# Nanobody variants against a Vibrio ANR family transcriptional regulator

Target, an ANR family transcriptional regulator from Vibrio: MARKYSAYQKYIELAEQAALLERLNEYSEASIYWAEAVVCLLDTRSANLDWAVCRAEFCQHWATRLNVKKEQTHGA

Starting nanobody, numbered sequentially along the chain: QLQLVESGGGLVQAGGSMRLSCAASGSTSDYAWGWHRQAPGKQRELVAAISDNRNTYDDSVKGRFTISRDNTKNTVYLQMNSLKVEDTAVYYCARLVRLFSISVYWGQGTQVTVSS

Computed backbone of the complex, before any changes:
Amino acid sequence: MARKYSAYQKYIELAEQAALLERLNEYSEASIYWAEAVVCLLDTRSANLDWAVCRAEFCQHWATRLNVKKEQTHGA
Amino acid sequence: QLQLVESGGGLVQAGGSMRLSCAASGSTSDYAWGWHRQAPGKQRELVAAISDNRNTYDDSVKGRFTISRDNTKNTVYLQMNSLKVEDTAVYYCARLVRLFSISVYWGQGTQVTVSS
């Protein structure tokens, strides 16, 4: 019981920071927080684990796309 | 077929120290690593997690355990100090990697036994 809440508390702290970074379009940094959140929840079967995986993949995608746009802009 | 090789477990007296290692084959995009443990008769639980610039610890090990990594060796470590009998468990390394999607890999576990 208490151990379960401890991992959930760590998840909440990481997810709140990740969401803030997403709002700032800092997707590379946000993905770091989401990845750690995934690790914290690996022993659970909660929807929060599925959500954290989805957000991590979303942030990876946009971090990559923003880098490609920067490369194309500077190469023009 | 990524392989994780855990090492460093064994028997130690209470109050002692031990360092676990978990090495991965290949140089892929590391996303995050974790150490989890499973004591006899209990569910596997988080011990520590590490990402790029940050780490997180379960409250029961904070101040005693340190997770770290060496990206040049594709290895994560768990330094365990001030060990207690209740730290006795099988310790599992977990690794998050990304390619097209996030993939999770677990080690086979290493036994840590703390005697009083």

Every structure and every statement about binding here comes from computation, not from experiment.

## CDR2 and CDR1 along the target's helices

The first step put lysine in place of Ser51 and threonine in place of Asn55 in the binder's CDR2, and was predicted to destabilize the complex greatly. Ser51 had hydrogen-bonded to target Glu36, which Asn55 only grazed, and the variant could not be placed reliably. Lysine may have been too long for the site despite its complementary charge. The starting design remained the template, the base for further substitutions.

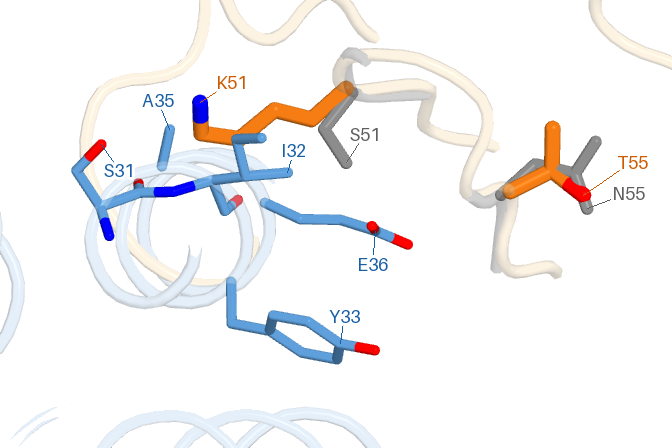
Lysine in place of Ser51 and threonine in place of Asn55, overlaid on the earlier pose near target Ile32 and Glu36, with old side chains gray, new ones orange and target residues blue. Throughout, dashed lines are the polar contacts of just the one model drawn; the text goes by what most predictions agree on, which may be fewer bonds.

Arginine in place of Gly34 in CDR1, with leucine in place of Asn55 and serine in place of Thr56 in CDR2, was also predicted to be strongly destabilizing. No dependable binding mode emerged. Gly34 had lain against target Val39, possibly leaving no room for arginine, while Thr56 had packed against target Lys10 and hydrogen-bonded to Glu36.

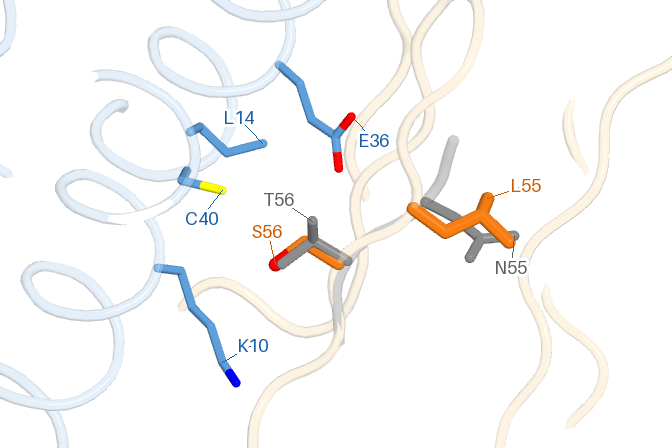
Serine in place of Thr56 and leucine in place of Asn55, overlaid on the earlier pose near target Lys10 and Glu36.

Phenylalanine in place of Tyr31 in CDR1 and alanine in place of Asn55 were predicted to stabilize the complex, and both entered the template. The ring gave up its hydrogen bonds to the target's backbone but still rested on target Ser31, Ala35, Ala56 and Gln60. Binder Ala55 remained marginal to the interface, so the contacts did not explain the gain.

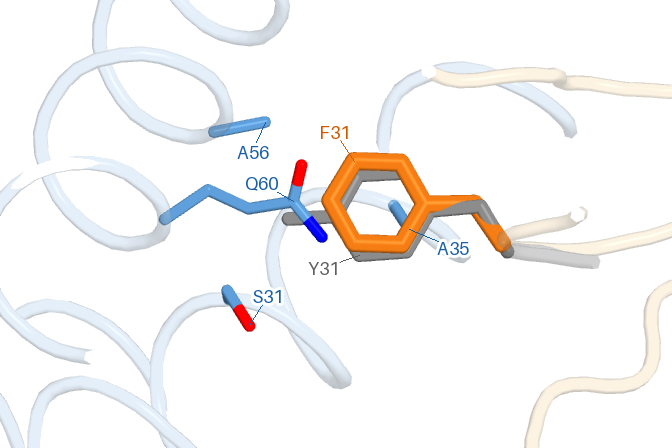
Phenylalanine in place of Tyr31, with target Ser31, Ala35, Ala56 and Gln60.

The next step, serine in place of Ala49 in CDR2 and lysine in place of Ser101 in CDR3, was predicted to destabilize the complex and was dropped. Ser49 still met target Val39, and Lys101 only brushed target Glu57, forming no salt bridge. Binder Arg54 lost contact with target Ile32. A hydroxyl may suit the nonpolar valine less well than alanine's methyl group.

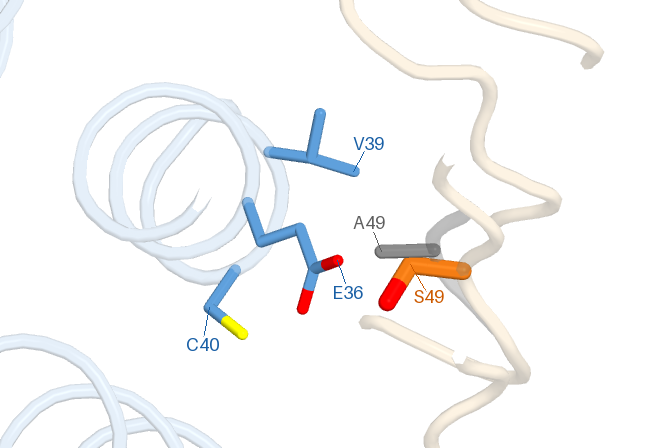
Serine in place of Ala49, with target Glu36, Val39 and Cys40.

On its own, asparagine in place of binder Thr56 was predicted to destabilize the complex. It still hydrogen-bonded to target Glu36, but the backbone bond to that residue and the packing against target Lys10 disappeared, as did binder Asp59's salt bridge to Lys10. Threonine was retained, its branched shape apparently serving both neighbors better.

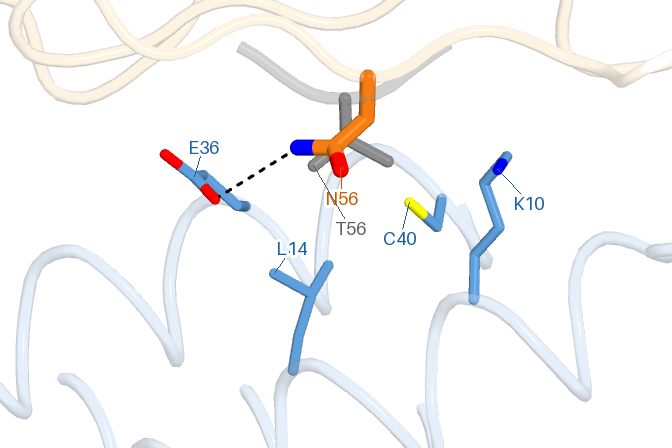
Asparagine in place of Thr56, with target Lys10, Leu14, Glu36 and Cys40.

## Around target Ile32, Tyr33 and Ala35

Tyrosine in place of Phe31, valine in place of Asn53 and serine in place of Phe100 were together predicted to stabilize the complex, giving a new template. In CDR2, Val53 packed against target Glu29, Ile32 and Tyr33, where asparagine had made no lasting contact. Binder Arg54 shifted to pair with target Glu13 and lie against Leu14. The restored Tyr31 hydrogen-bonded to target Gln60, while CDR3 position 100 stayed unengaged. Covering the largely nonpolar patch with valine plausibly helped, although no variant isolated it.

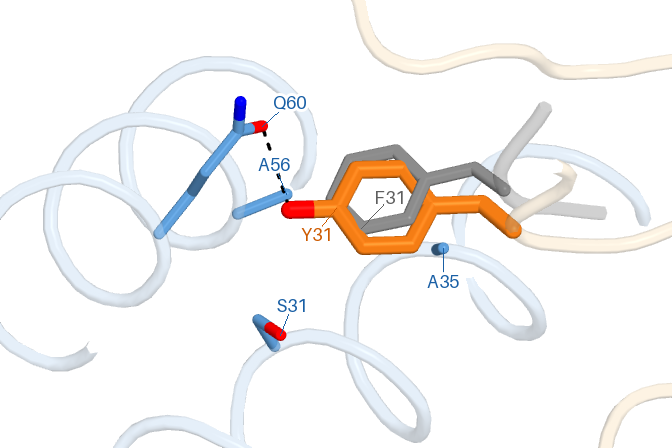
Tyrosine in place of Phe31, with target Ser31, Ala35, Ala56 and Gln60.

Phenylalanine in place of Ala32 in CDR1 and aspartate in place of Ile50 in CDR2 brought a large predicted destabilization and were discarded. The ring reached beyond target Ala35 to Ile32 and Glu36, while binder Val53 lost its hold on target Ile32 and Tyr33. Position 50 lost its faint contact with target Glu36. Crowding by the ring or an added acid near that glutamate could have been responsible.

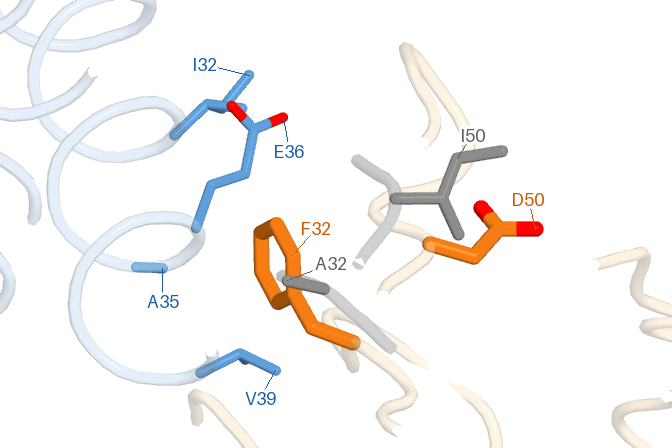
Phenylalanine in place of Ala32 and aspartate in place of Ile50, with target Ile32, Ala35 and Glu36.

With tyrosine in place of Ala32 and leucine in place of Ile102 in CDR3, the complex was predicted to be less stable, so the template stood. Tyr32 touched target Glu36 as well as Ala35. Ile102 had rested on target Ala56 and Glu57, bonding to the latter through its backbone, whereas leucine met target Leu49 instead. Binder His36 also lost its hydrogen bond to target Val39.

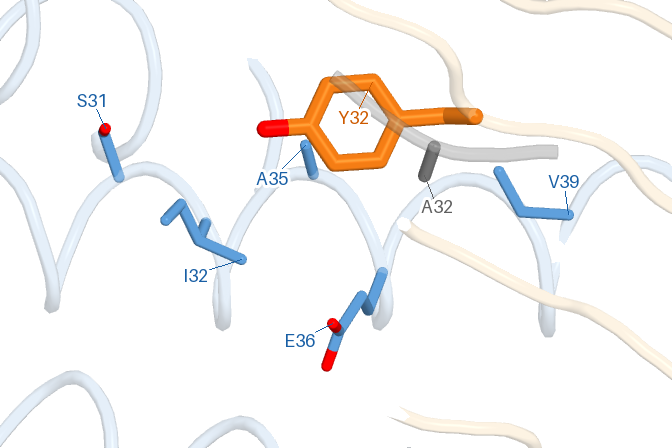
Tyrosine in place of Ala32, with target Ile32, Ala35, Glu36 and Val39.

Histidine in place of Ala49 and tryptophan in place of Val53, both in CDR2, were predicted to destabilize the complex severely and were not kept. His49 added contact with target Cys40, but Trp53 no longer reached target Tyr33. Binder Ala32 parted from target Ala35, and Arg54 traded target Glu13 for Glu36, suggesting that the extra bulk disturbed the surrounding fit.

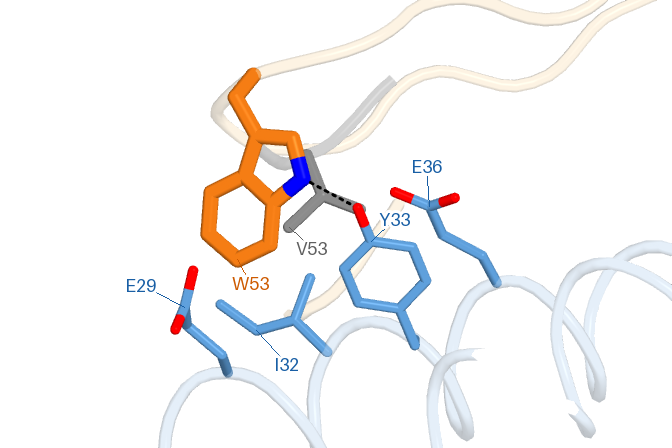
Tryptophan in place of binder Val53, with target Glu29, Ile32 and Tyr33.

## Near target Lys10 and Val39

Isoleucine in place of Tyr57 in CDR2 was predicted to stabilize the complex and joined the template. Both residues only skimmed target Lys10, so the gain belonged to this substitution but had no evident source in the contacts.

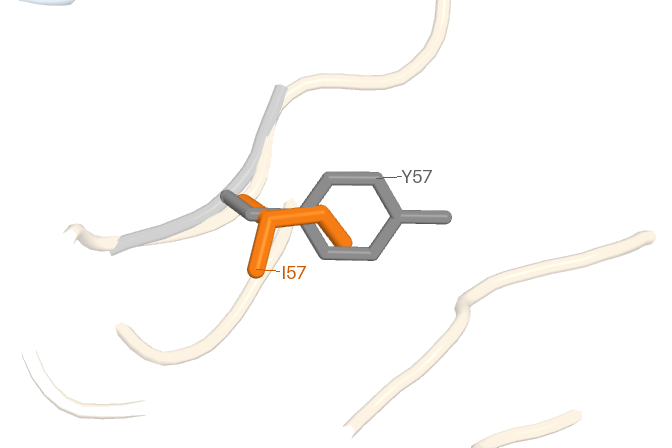
Isoleucine in place of Tyr57, with no target residue close enough to draw.

For leucine in place of binder Gly34 and valine in place of Ala49, the prediction was a much less stable complex, with no trustworthy pose. Both original residues had adjoined target Val39, and Ala49 also lay against target Glu36. This closely fitted region probably could not take branched side chains, and neither was kept.

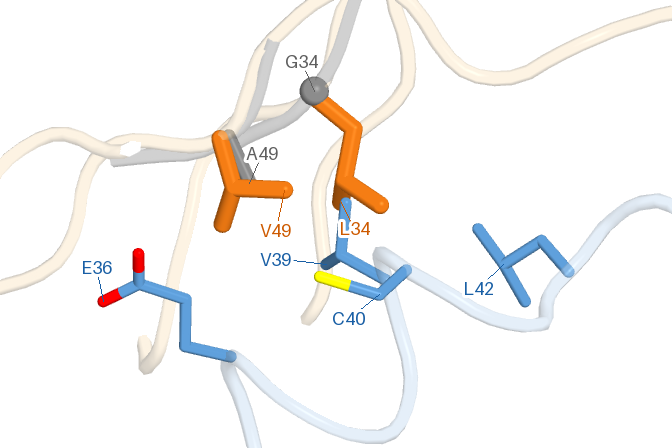
Valine in place of Ala49 and leucine in place of Gly34, overlaid on the earlier pose near target Glu36 and Val39.

Tyrosine in place of binder Ala32, this time alone, was predicted to destabilize the complex greatly. Alanine had fitted against target Ala35 and Glu36, and the variant could not be docked with confidence. This supported a size limit at position 32, though it left unclear why the earlier pairing with Leu102 had cost less. Alanine stayed.

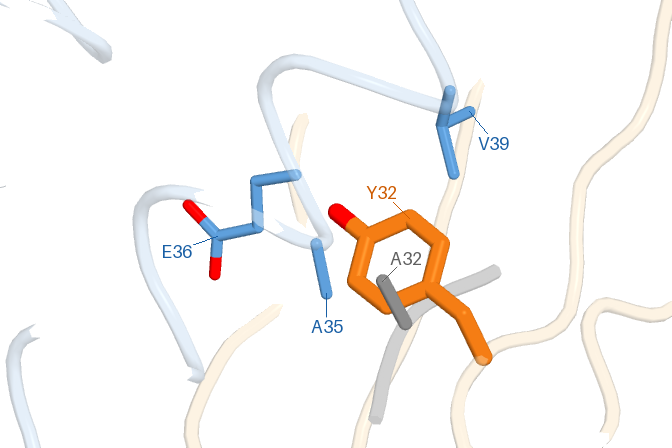
Tyrosine in place of Ala32, with target Ala35, Glu36 and Val39.

## CDR3 and the other loops across the interface

Tyrosine in place of Leu99 in CDR3 left predicted stability essentially unchanged. Neither residue engaged the target consistently, and the template kept leucine.

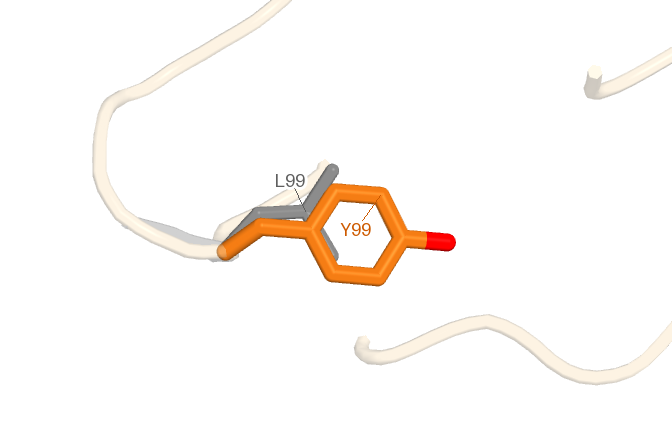
Tyrosine in place of Leu99, with no target residue near enough to show.

Phenylalanine in place of Arg54 in CDR2 was predicted to destabilize the complex sharply. The ring lay against target Leu14, Tyr33 and Glu36 but could not replace the salt bridge to Glu13, and binder Leu46 lost its backbone bond to target Asp43. Arginine stayed, its charge apparently worth more than the added packing.

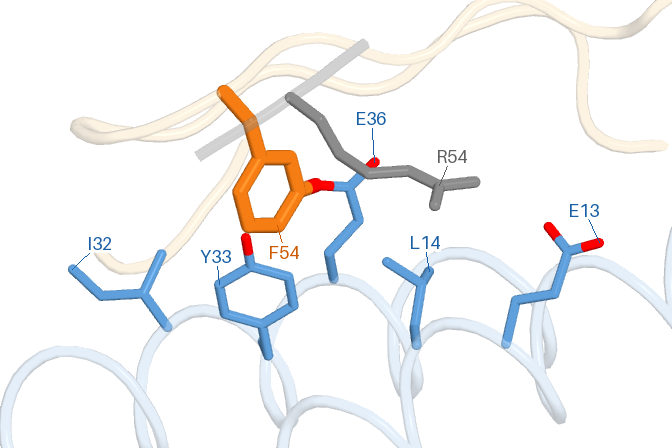
Phenylalanine in place of Arg54, with target Glu13, Leu14, Tyr33 and Glu36.

A step with glutamine in place of binder Gly34 and glutamate in place of Arg98 was predicted to be heavily destabilizing and was set aside. Gly34 had bordered target Val39 and Arg98 had leaned on target Gln60, but the variant gave no reliable arrangement. Crowding at position 34 was again plausible, although the charge reversal in CDR3 could also have mattered.

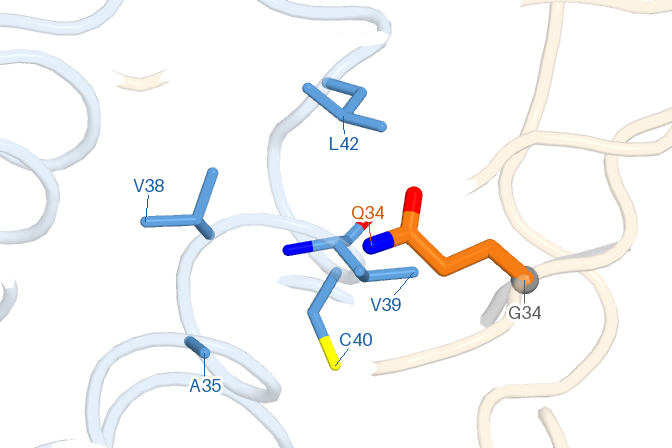
Glutamine in place of Gly34, overlaid on the earlier pose near target Val38, Val39 and Leu42.

Alanine in place of binder Ser51 and histidine in place of Ile102 were predicted to destabilize the complex greatly, leaving the template as it was. Alanine still touched target Glu36 but lacked the hydroxyl to bond with it. Histidine hydrogen-bonded to target Asp50 and gave up isoleucine's contacts with target Ala56 and Glu57. Either loss could have contributed.

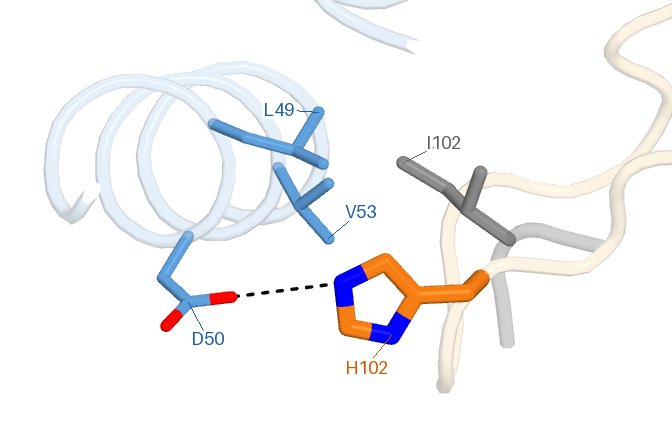
Histidine in place of Ile102, with the old binder overlaid on the new pose near target Leu49, Asp50 and Val53.

Threonine in place of Trp33 in CDR1 and glutamate in place of Ser103 in CDR3 were predicted to stabilize the complex, and both were kept. Position 33 still only grazed target Val39, and position 103 had no persistent partner. Elsewhere, binder Ala32, Ile57 and Leu99 gained contacts with target Val39, Lys10 and Gln60 respectively, while binder Tyr31 and Ala49 lost some of theirs. The benefit was presumably indirect and could not be assigned to either substitution.

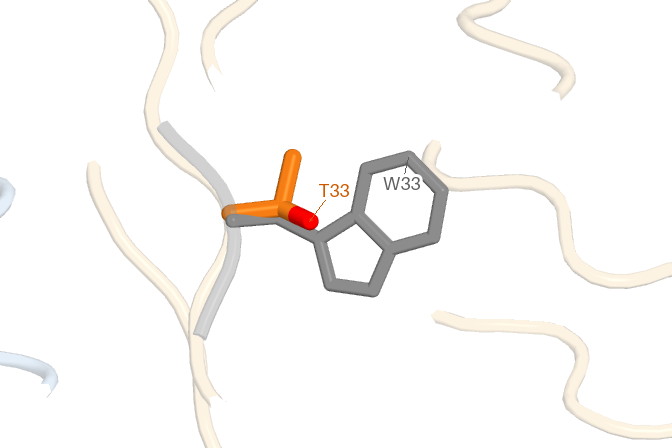
Threonine in place of Trp33, with no target residue close enough to draw.

## The whole interface

That step produced the best design, predicted to form a far more stable complex than the starting nanobody. It differed from the start by Thr33, Val53, Ala55, Ile57, Ser100 and Glu103.

Final sequence: QLQLVESGGGLVQAGGSMRLSCAASGSTSDYATGWHRQAPGKQRELVAAISDVRATIDDSVKGRFTISRDNTKNTVYLQMNSLKVEDTAVYYCARLVRLSSIEVYWGQGTQVTVSS

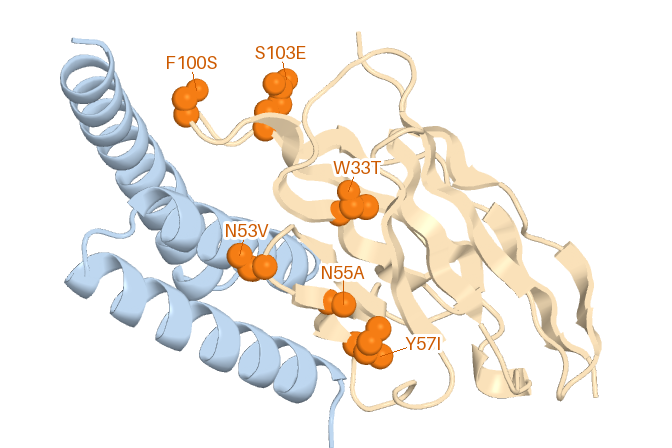
The final complex, with the target pale blue, the binder pale orange and side chains that differ from the start as orange spheres.

The predictions favored small binder residues facing the target helix that carries Ala35, Glu36 and Val39: alanine at 32, glycine at 34 and alanine at 49. Every variant that enlarged one of them fared worse, though only position 32 was tested alone. They also favored compact hydrogen-bonding side chains, Ser51 and Thr56, beside target Glu36, and a positive Arg54 toward target Glu13. Branched nonpolar residues appeared to suit the flanks, with binder Val53 on target Ile32 and Tyr33 and binder Ile102 against target Val53 and Glu57. Isoleucine was preferred to tyrosine at binder position 57.

Other modelled contacts were never varied. Binder His36, Arg44 and Leu46 held target Asp43, binder Asp59 paired with target Lys10, and binder Leu96, Val104 and Trp106 covered the nonpolar surface of target Val38, Val39 and Leu42. The predictions argued against adding bulk over this helix, or giving up the polar bonds to target Glu13, Glu36 and Glu57 for contacts elsewhere.